# Fitting a minibinder to a Holliday junction resolvase

Target sequence: MSGTPIQAGDAGEDLTRRLLDQCDVSWFFVEQDRATKSTRLRALGAKRVDLVVAFQGTSLLLDSKCQHPSKRAPDGSLTFGLERTEIARLEATAKEFGLPLAVIFWDRGVQSATYVIEYLDRLDREVEIAGKPGLAACFERHETCDVMLFD

Starting binder, 94 residues: MVDIEKDIKFPFEVEDAEVFVDKDNNIDIEIKLPSGKHIEVFIAVELDENGKIKLVAVDVETDDPELKDKLKKVFLEQFMDNKVVKKVLKKYKK

Modelled complex:
């Protein structure tokens, strides 16, 4: 008898919720069931985020990823990428709700809880990442932990 | 009544599926599994002036990340075929 290991994406969501709790930040998880996505959001091509976070007297839309970085620089900075299609879908959501949207990337390639977090509108859209058709640039952030966007 | 299973191959049993094609040729497939789980497959298609595929991108929404990667591959391979794309667009685009 054995439990199935938590998948990489599931681990990222768990890590994100723990991080937010450690920061004493209010959040709730967005239901991903078909019945909880309106016809209008579907027609806009919008993508639901994982969480809504209370932030600076308003709300932040937050999506969680757990993936291998596309680049690890010698100075410790990490580069993560999103496909242009996913970026466009998240942008449609941010625009429709009029809220800031951030993505947190948990580094799948290390044992420690290393992450990068950045606002979607700060992506460098001129960078292409090999192996991802329609690729957009990624967040470049030299952060390894403990410095919280929400502080 | 549209028979989505004959137009699109699924690597698993499907209870129900709905297809929506927007004005920009994005194909949104809302899938319900017998387990009651939901999957969304979003396929962005860009065609050249001759109607041939220039770009196909697939995004999958599911709470199962292993299934997400598998489905991205399956649908990307399927929708790189111009005949499949043209058939789906012709049948479902308003």
């Amino acid at each position: 008898m054995s439990g199935t290991p938590i998948q990489a994406g599931d681990a990222g969501e768990d890590l994100t919720r723990r991080l937010l709790d450690q920061c004493d930040v209010s959040w709730f998880f967005v239901e991903q069931d078909r019945a909880t996505k309106s016809t209008r959001l579907r027609a806009l091509g919008a993508k639901r985020v994982d969480l809504v976070v209370a932030f600076q007297g308003t709300s932040l839309l937050l999506d969680s990823k757990c993936q291998h970085p596309s680049k690890r620089a010698p100075d410790g900075s990490l580069t993560f990428g999103l496909e242009r299609t996913e970026i466009a879908r998240l942008e449609a959501t941010a625009k429709e709700f009029g809220l800031p949207l951030a993505v947190i990337f948990w580094d799948r390639g290390v044992q420690s809880a290393t992450y990068v977090i950045e606002y979607l509108d700060r992506l460098d859209r001129e960078v292409e990442i090999a192996g991802k058709p329609g690729l957009a640039a990624c967040f470049e952030r030299h952060e390894t932990c403990d410095v919280m966007l929400f502080d | 009544m549209v028979d989505i299973e004959k137009d699109i191959k699924f690597p698993f049993e499907v209870e129900d599926a709905e297809v929506f094609v927007d004005k920009d040729n994005n194909i949104d497939i809302e899938i319900k599994l017998p387990s009651g789980k939901h999957i969304e497959v979003f396929i962005a298609v860009e065609l050249d002036e001759n109607g041939k595929i220039k770009l196909v991108a697939v995004d999958v929404e599911t709470d199962d990340p292993e299934l997400k990667d598998k489905l991205k591959k399956v649908f990307l391979e399927q929708f790189m075929d111009n005949k499949v794309v043209k058939k789906v667009l012709k049948k479902y685009k308003k």

The target was a Holliday junction resolvase from Sphingomonas ginsenosidivorax, possibly a single domain of it. The site comprised its helical residues Arg42, Ala43, Leu44, Arg84, Thr85, Ala88 and Arg89, and its loop residues Arg34, Lys37, Gly45, Lys47, Glu83 and Gly134.

Each effect reported here rests on how a prediction model rated the interface, so structures and outcomes alike were computed, not measured. Every candidate was made from, and compared with, the best design up to that point, called the parent. All replacements were in the binder, whose starting version had no reliably modelled position on the target.

## 1. Glu61 to Lys

Replacing Glu61 with Lys, on strand 4, was predicted to diminish binding. Neither version docked convincingly, so contacts could not explain the loss, although added positive charge may have suited this basic site poorly.

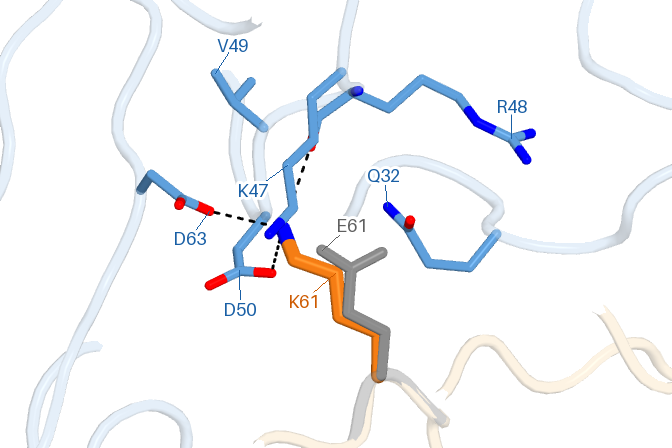
Glu61 to Lys near target Lys47, Arg48 and Asp50, with the parent overlaid on the new pose, the old side chain gray, the new one orange and target residues blue. These views use one predicted model apiece and draw its polar contacts as dashes; only those that persist from model to model count as bonds in the text.

## 2. Asp16 to Leu and Phe42 to Leu

With Asp16 to Leu on strand 1 and Phe42 to Leu on strand 3, computed binding went down. The binder lost a negative charge and an aromatic ring, but its placement remained too uncertain to suggest which mattered.

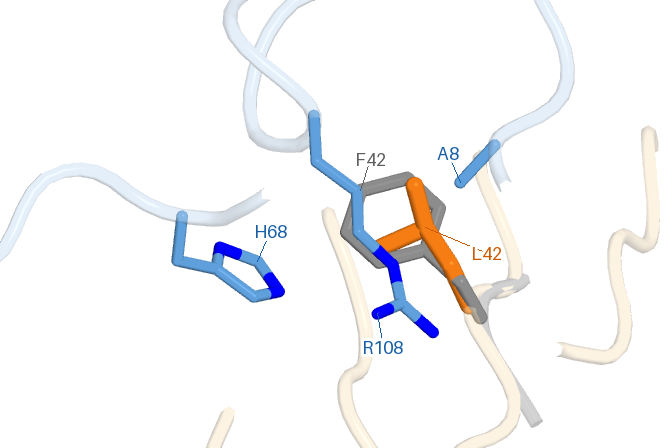
Phe42 to Leu with target Ala8, His68 and Arg108, the parent overlaid on the new pose.

## 3. Phe42 to Glu and Ala57 to Lys

Changing Phe42 to Glu and Ala57 to Lys was predicted to impair binding. Two nonpolar side chains on strands 3 and 4 became charged, again without a dependable pose to interpret. The parent stayed.

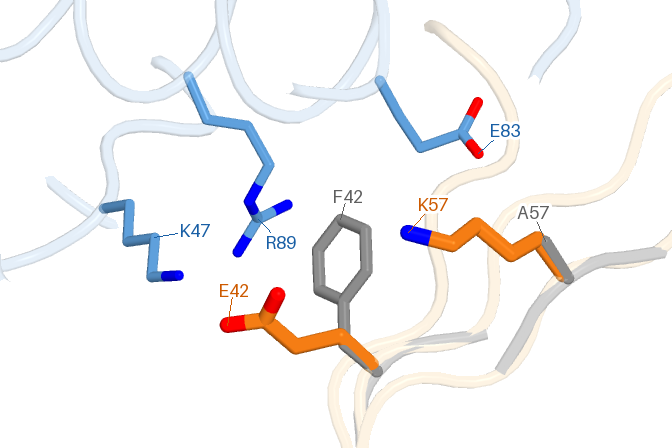
Phe42 to Glu and Ala57 to Lys with target Lys47, Glu83 and Arg89, the parent overlaid on the new pose.

## 4. Asp22 to Thr and His38 to Tyr

The candidate carrying Asp22 to Thr and His38 to Tyr was predicted to bind more tightly and became the parent. A well-defined pose emerged, with Thr22 on strand 1 against target Ala43 and Tyr38 on strand 3 against target Arg34. Threonine plausibly suited a nonpolar neighbour better than aspartate, and aromatic rings pair well with arginine, but neither replacement was tested alone.

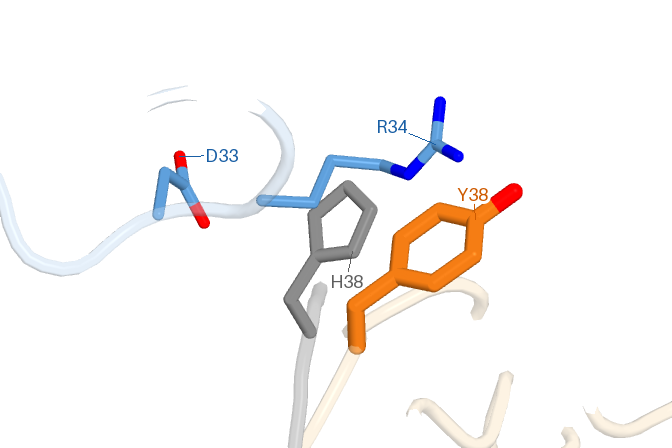
His38 to Tyr beside target Asp33 and Arg34.

## 5. Asp28 to Phe

Asp28 to Phe, on strand 2, was predicted to impair binding severely. The aspartate had formed a salt bridge with target Arg42, which a neutral ring could not reproduce, and the binder no longer had a clear placement.

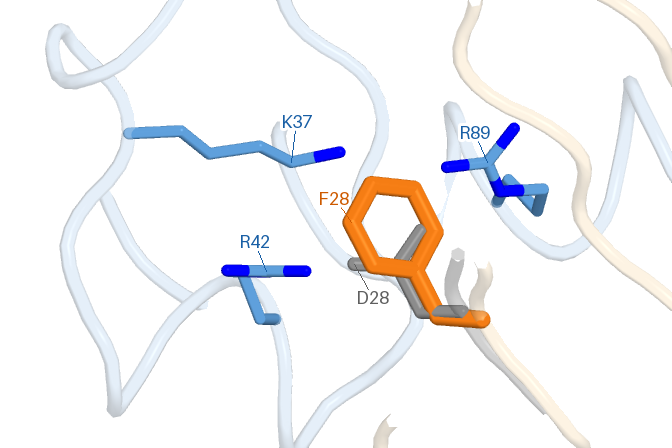
Asp28 to Phe, overlaid on the parent's pose, with target Lys37, Arg42 and Arg89.

## 6. Phe42 to Met and Asp59 to Gly

Computed binding went down when Phe42 was changed to Met and Asp59 to Gly. Phe42 had rested on target Thr85 and Arg89. Asp59, on strand 4, had formed salt bridges with target Lys47 and Arg89, though it also lay near the like charge of target Glu86. With both side chains changed, the pose became uncertain.

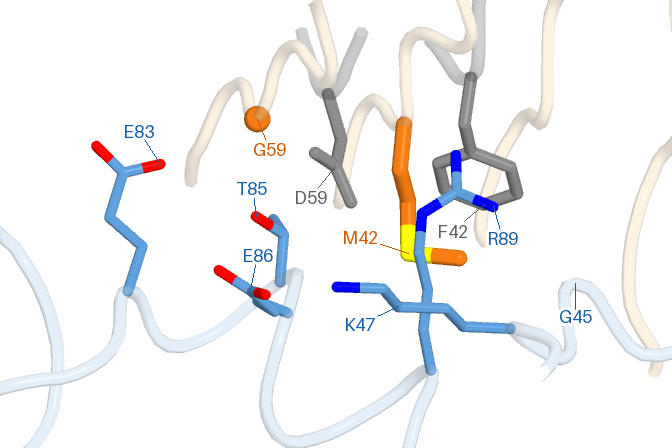
Phe42 to Met and Asp59 to Gly with target Lys47, Thr85, Glu86 and Arg89.

## 7. Phe42 to Met

On its own, Phe42 to Met was predicted to diminish binding sharply, and no trustworthy pose remained. Methionine is hydrophobic too, so the packing on target Thr85 and Arg89 probably depended on the ring's broad, rigid face.

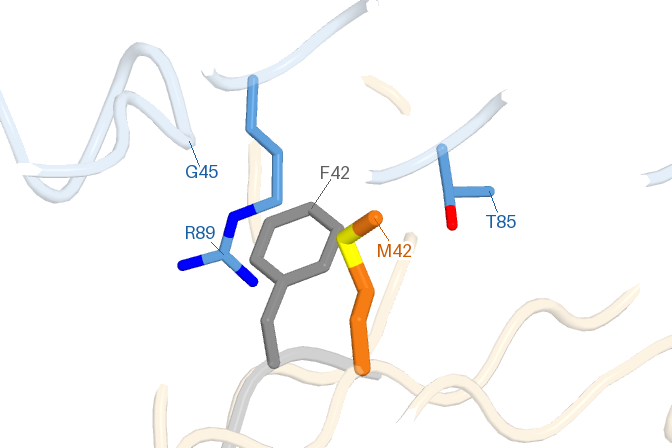
Phe42 to Met beside target Gly45, Thr85 and Arg89.

## 8. Phe42 to Met and Ala44 to Leu

Pairing Phe42 to Met with Ala44 to Leu gave a candidate predicted to bind far more weakly. Ala44, on strand 3, had only grazed target Thr85. Enlarging it did not compensate for the missing ring, and docking was again unreliable.

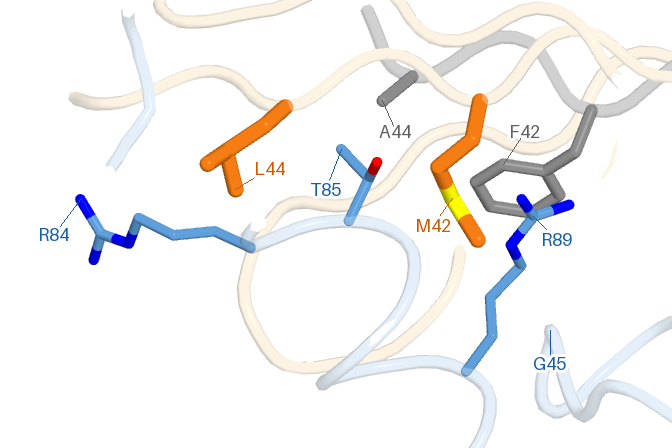
Phe42 to Met and Ala44 to Leu with target Gly45, Arg84, Thr85 and Arg89.

## 9. Lys23 to Ile and Tyr38 to Lys

Lys23 to Ile together with Tyr38 to Lys sent computed binding steeply down. Lys23, in a loop, had packed on target Ala43 and shared a backbone hydrogen bond with it, while sitting near the like-charged target Arg40. Exchanging the ring of Tyr38 for a positive charge beside target Arg34 may have outweighed any relief of that repulsion, but the candidate gave no firm pose to check.

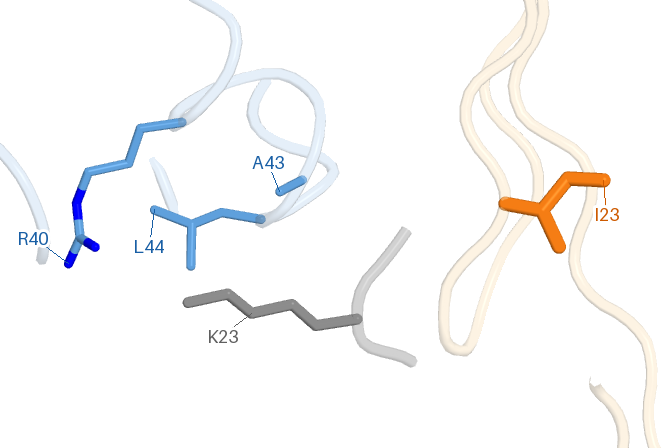
Lys23 to Ile, overlaid on the parent's pose, with target Arg40, Ala43 and Leu44.

## 10. Asp59 to Gly

Asp59 to Gly alone was predicted to impair binding. Removing the carboxylate gave up the salt bridges to target Lys47 and Arg89 and left the placement in doubt. In this parent, those attractions apparently outweighed the repulsion from target Glu86.

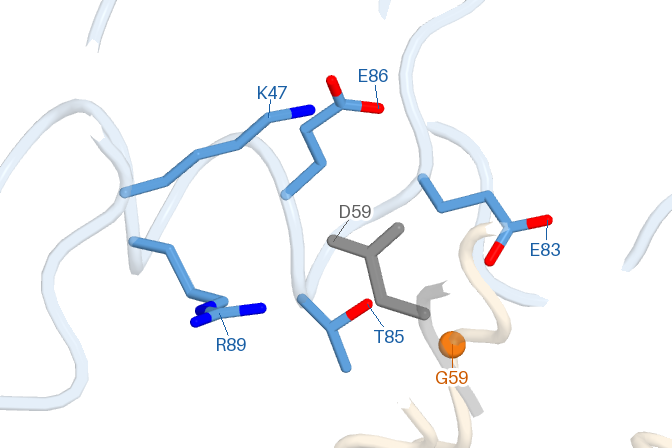
Asp59 to Gly with target Lys47, Glu86 and Arg89.

## 11. Ala44 to Leu

With Ala44 to Leu as the only replacement, computed binding went down a long way. The alanine's light touch on target Thr85 gave way to an unresolved pose. This arrangement may have had no room for a larger side chain.

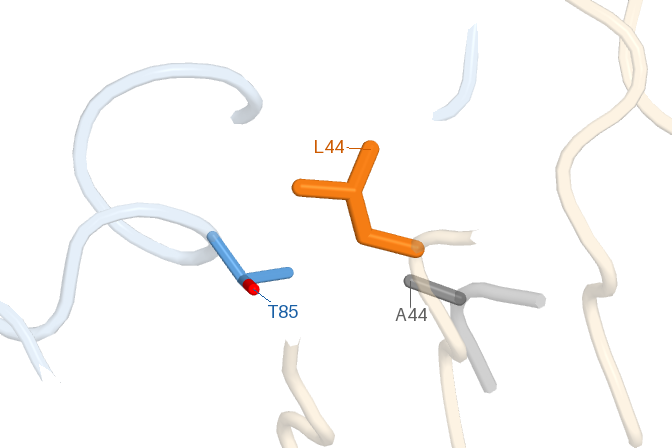
Ala44 to Leu beside target Thr85.

## 12. Glu40 to Gln and Ala44 to Gly

Replacing Glu40 with Gln and Ala44 with Gly was predicted to diminish binding greatly. Glu40, on strand 3, had formed salt bridges with target Lys37, Arg48 and Arg89, and glutamine kept its shape without its charge. That was a likely reason the pose lost definition, although glycine could also have loosened the strand.

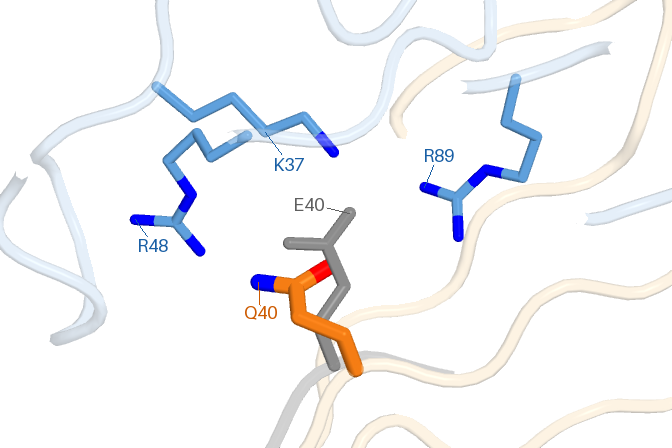
Glu40 to Gln, overlaid on the parent's pose, with target Lys37, Arg48 and Arg89.

## 13. Glu30 to Leu and Glu40 to Ala

The candidate with Glu30 to Leu and Glu40 to Ala was predicted to bind much more weakly. Glu30, on strand 2, had packed on target Arg34 and formed a salt bridge with it. Neutralizing both glutamates probably left too little to hold the target's basic side chains, and no clear pose survived.

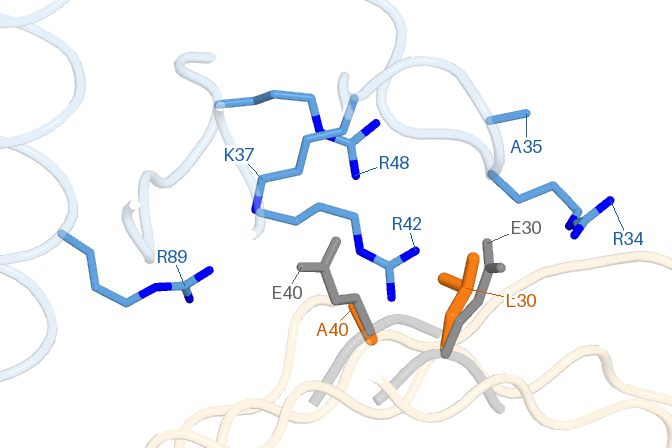
Glu30 to Leu and Glu40 to Ala, overlaid on the parent's pose, with target Arg34, Lys37, Arg48 and Arg89.

## 14. Asp28 to Phe and Asp59 to Gly

Combining Asp28 to Phe with Asp59 to Gly was predicted to boost binding greatly, and this candidate became the parent. The binder shifted on the target. Phe28 traded the aspartate's salt bridge for packing on target Arg42, Gly45 and Arg89, while Gly59 merely brushed target Glu83 and Thr85.

Binder Glu61 now paired with target Lys47, the former partner of Asp59. Thr22 reached target Leu44, and Phe42 reached target Ala88. In exchange, Lys23 lost its backbone bond to target Ala43 and moved away from target Arg40, and Glu40 lost its bridge to target Lys37.

Each replacement alone had lowered computed binding in the same parent. Perhaps removing the side chain at 59 allowed a shift that only the new ring could make worthwhile.

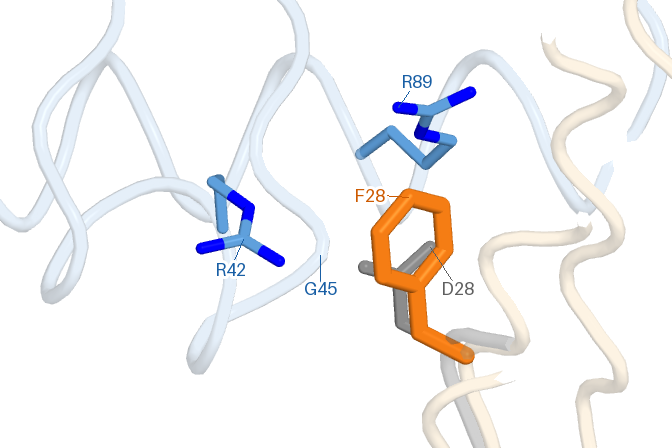
Asp28 to Phe with target Arg42, Gly45 and Arg89, the parent overlaid on the new pose.

## 15. Ala44 to Leu

Made in the new parent, Ala44 to Leu was predicted to improve binding and was carried forward. Where alanine had just skimmed target Thr85, leucine packed on target Arg84, whose long hydrocarbon stem can support a nonpolar partner. Binder Glu18 also gained a salt bridge to target Arg34. The contrast with candidate 11 suggested that the shifted pose had made room for leucine.

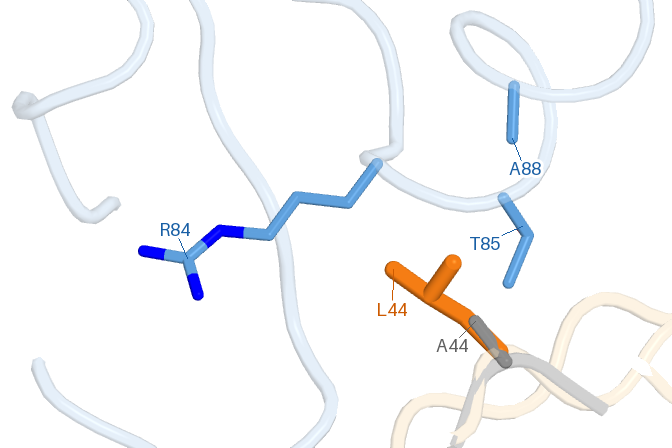
Ala44 to Leu with target Arg84, Thr85 and Ala88.

## 16. Phe20 to Tyr and Phe42 to Leu

Phe20 to Tyr with Phe42 to Leu was predicted to impair binding heavily. On strand 1, Tyr20 packed on target Ala43 as phenylalanine had. Leu42 kept target Thr85 and Arg89 but lost target Gly45 and Ala88, and Glu18 lost its bridge to target Arg34. New contacts from Glu40 to target Lys37 and from binder Leu44 to target Thr85 did not compensate. The smaller side chain at 42 was the likelier cause, though it was not isolated.

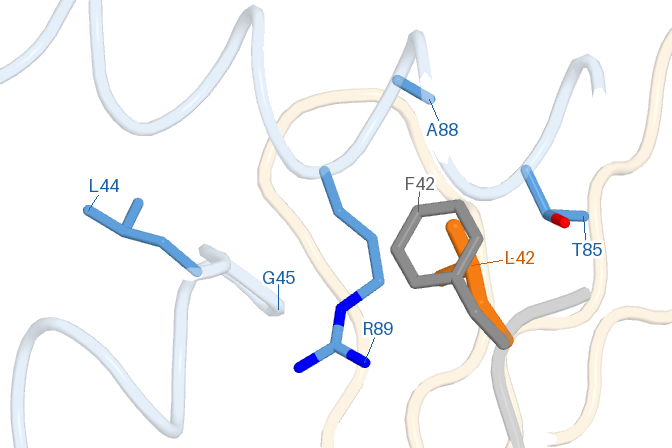
Phe42 to Leu with target Gly45, Thr85, Ala88 and Arg89.

## 17. Leu55 to Ile and Ala57 to Met

Computed binding went down with Leu55 to Ile and Ala57 to Met, both on strand 4. Leu55 had packed on target Arg84, whereas isoleucine held no lasting contact. Met57 extended the alanine's faint touch on target Thr85 into packing on target Glu83, Arg84 and Thr85. Binder Glu46 gained a bridge to target Arg84 and Glu61 packed on target Lys47, but Lys23 again approached target Arg40. That repulsion and the lost leucine contact may have outweighed the gains.

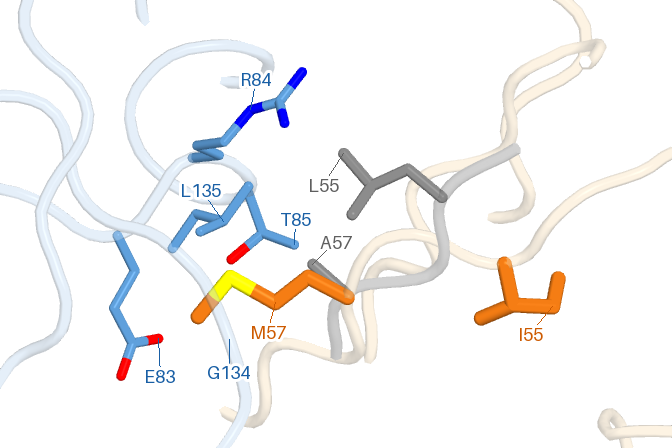
Leu55 to Ile and Ala57 to Met with target Glu83, Arg84, Thr85 and Gly134.

## The final design

Candidate 15 was the best overall, with a confidently modelled interface and far stronger predicted binding than the start. It carried Asp22 to Thr, Asp28 to Phe, His38 to Tyr, Ala44 to Leu and Asp59 to Gly.

Final sequence: MVDIEKDIKFPFEVEDAEVFVTKDNNIFIEIKLPSGKYIEVFILVELDENGKIKLVAVGVETDDPELKDKLKKVFLEQFMDNKVVKKVLKKYKK

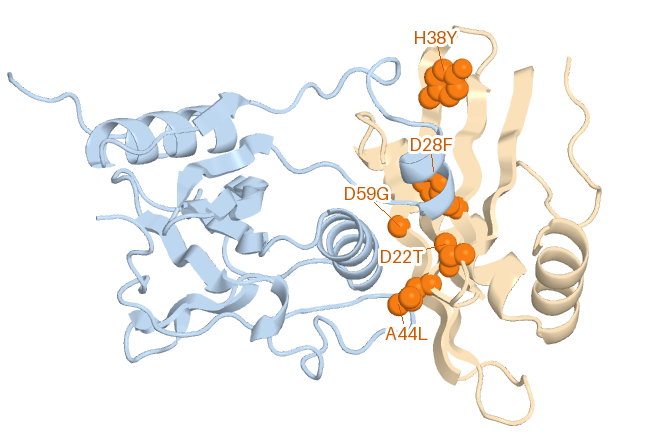
The final complex, with the target pale blue, the binder pale orange and the side chains that differ from the start as orange spheres.

## What this target wants from a binder

The predictions favored a sheet with an aromatic centre: binder Phe28 against target Arg42, Gly45 and Arg89, and Phe42 against target Gly45, Thr85, Ala88 and Arg89. Further packing came from Phe20 on target Ala43, Thr22 on target Leu44, and the leucines at binder positions 44 and 55 on target Arg84. Tyr38 both packed on and hydrogen-bonded to target Arg34.

Around these, the predictions favored complementary charges. Binder Glu18 and Glu30 paired with target Arg34 and Arg42, Glu40 with target Arg89, Glu61 with target Lys47, and Lys72, on helix 1, with target Glu83.

The changes to avoid were those removing the ring at binder position 42 and, on the less direct evidence of paired replacements, those neutralizing Glu30 or Glu40, putting lysine at 38, or enlarging Ala57 while altering Leu55. Phe28 and Gly59 were favored only together, and leucine at 44 only once that pair was in place.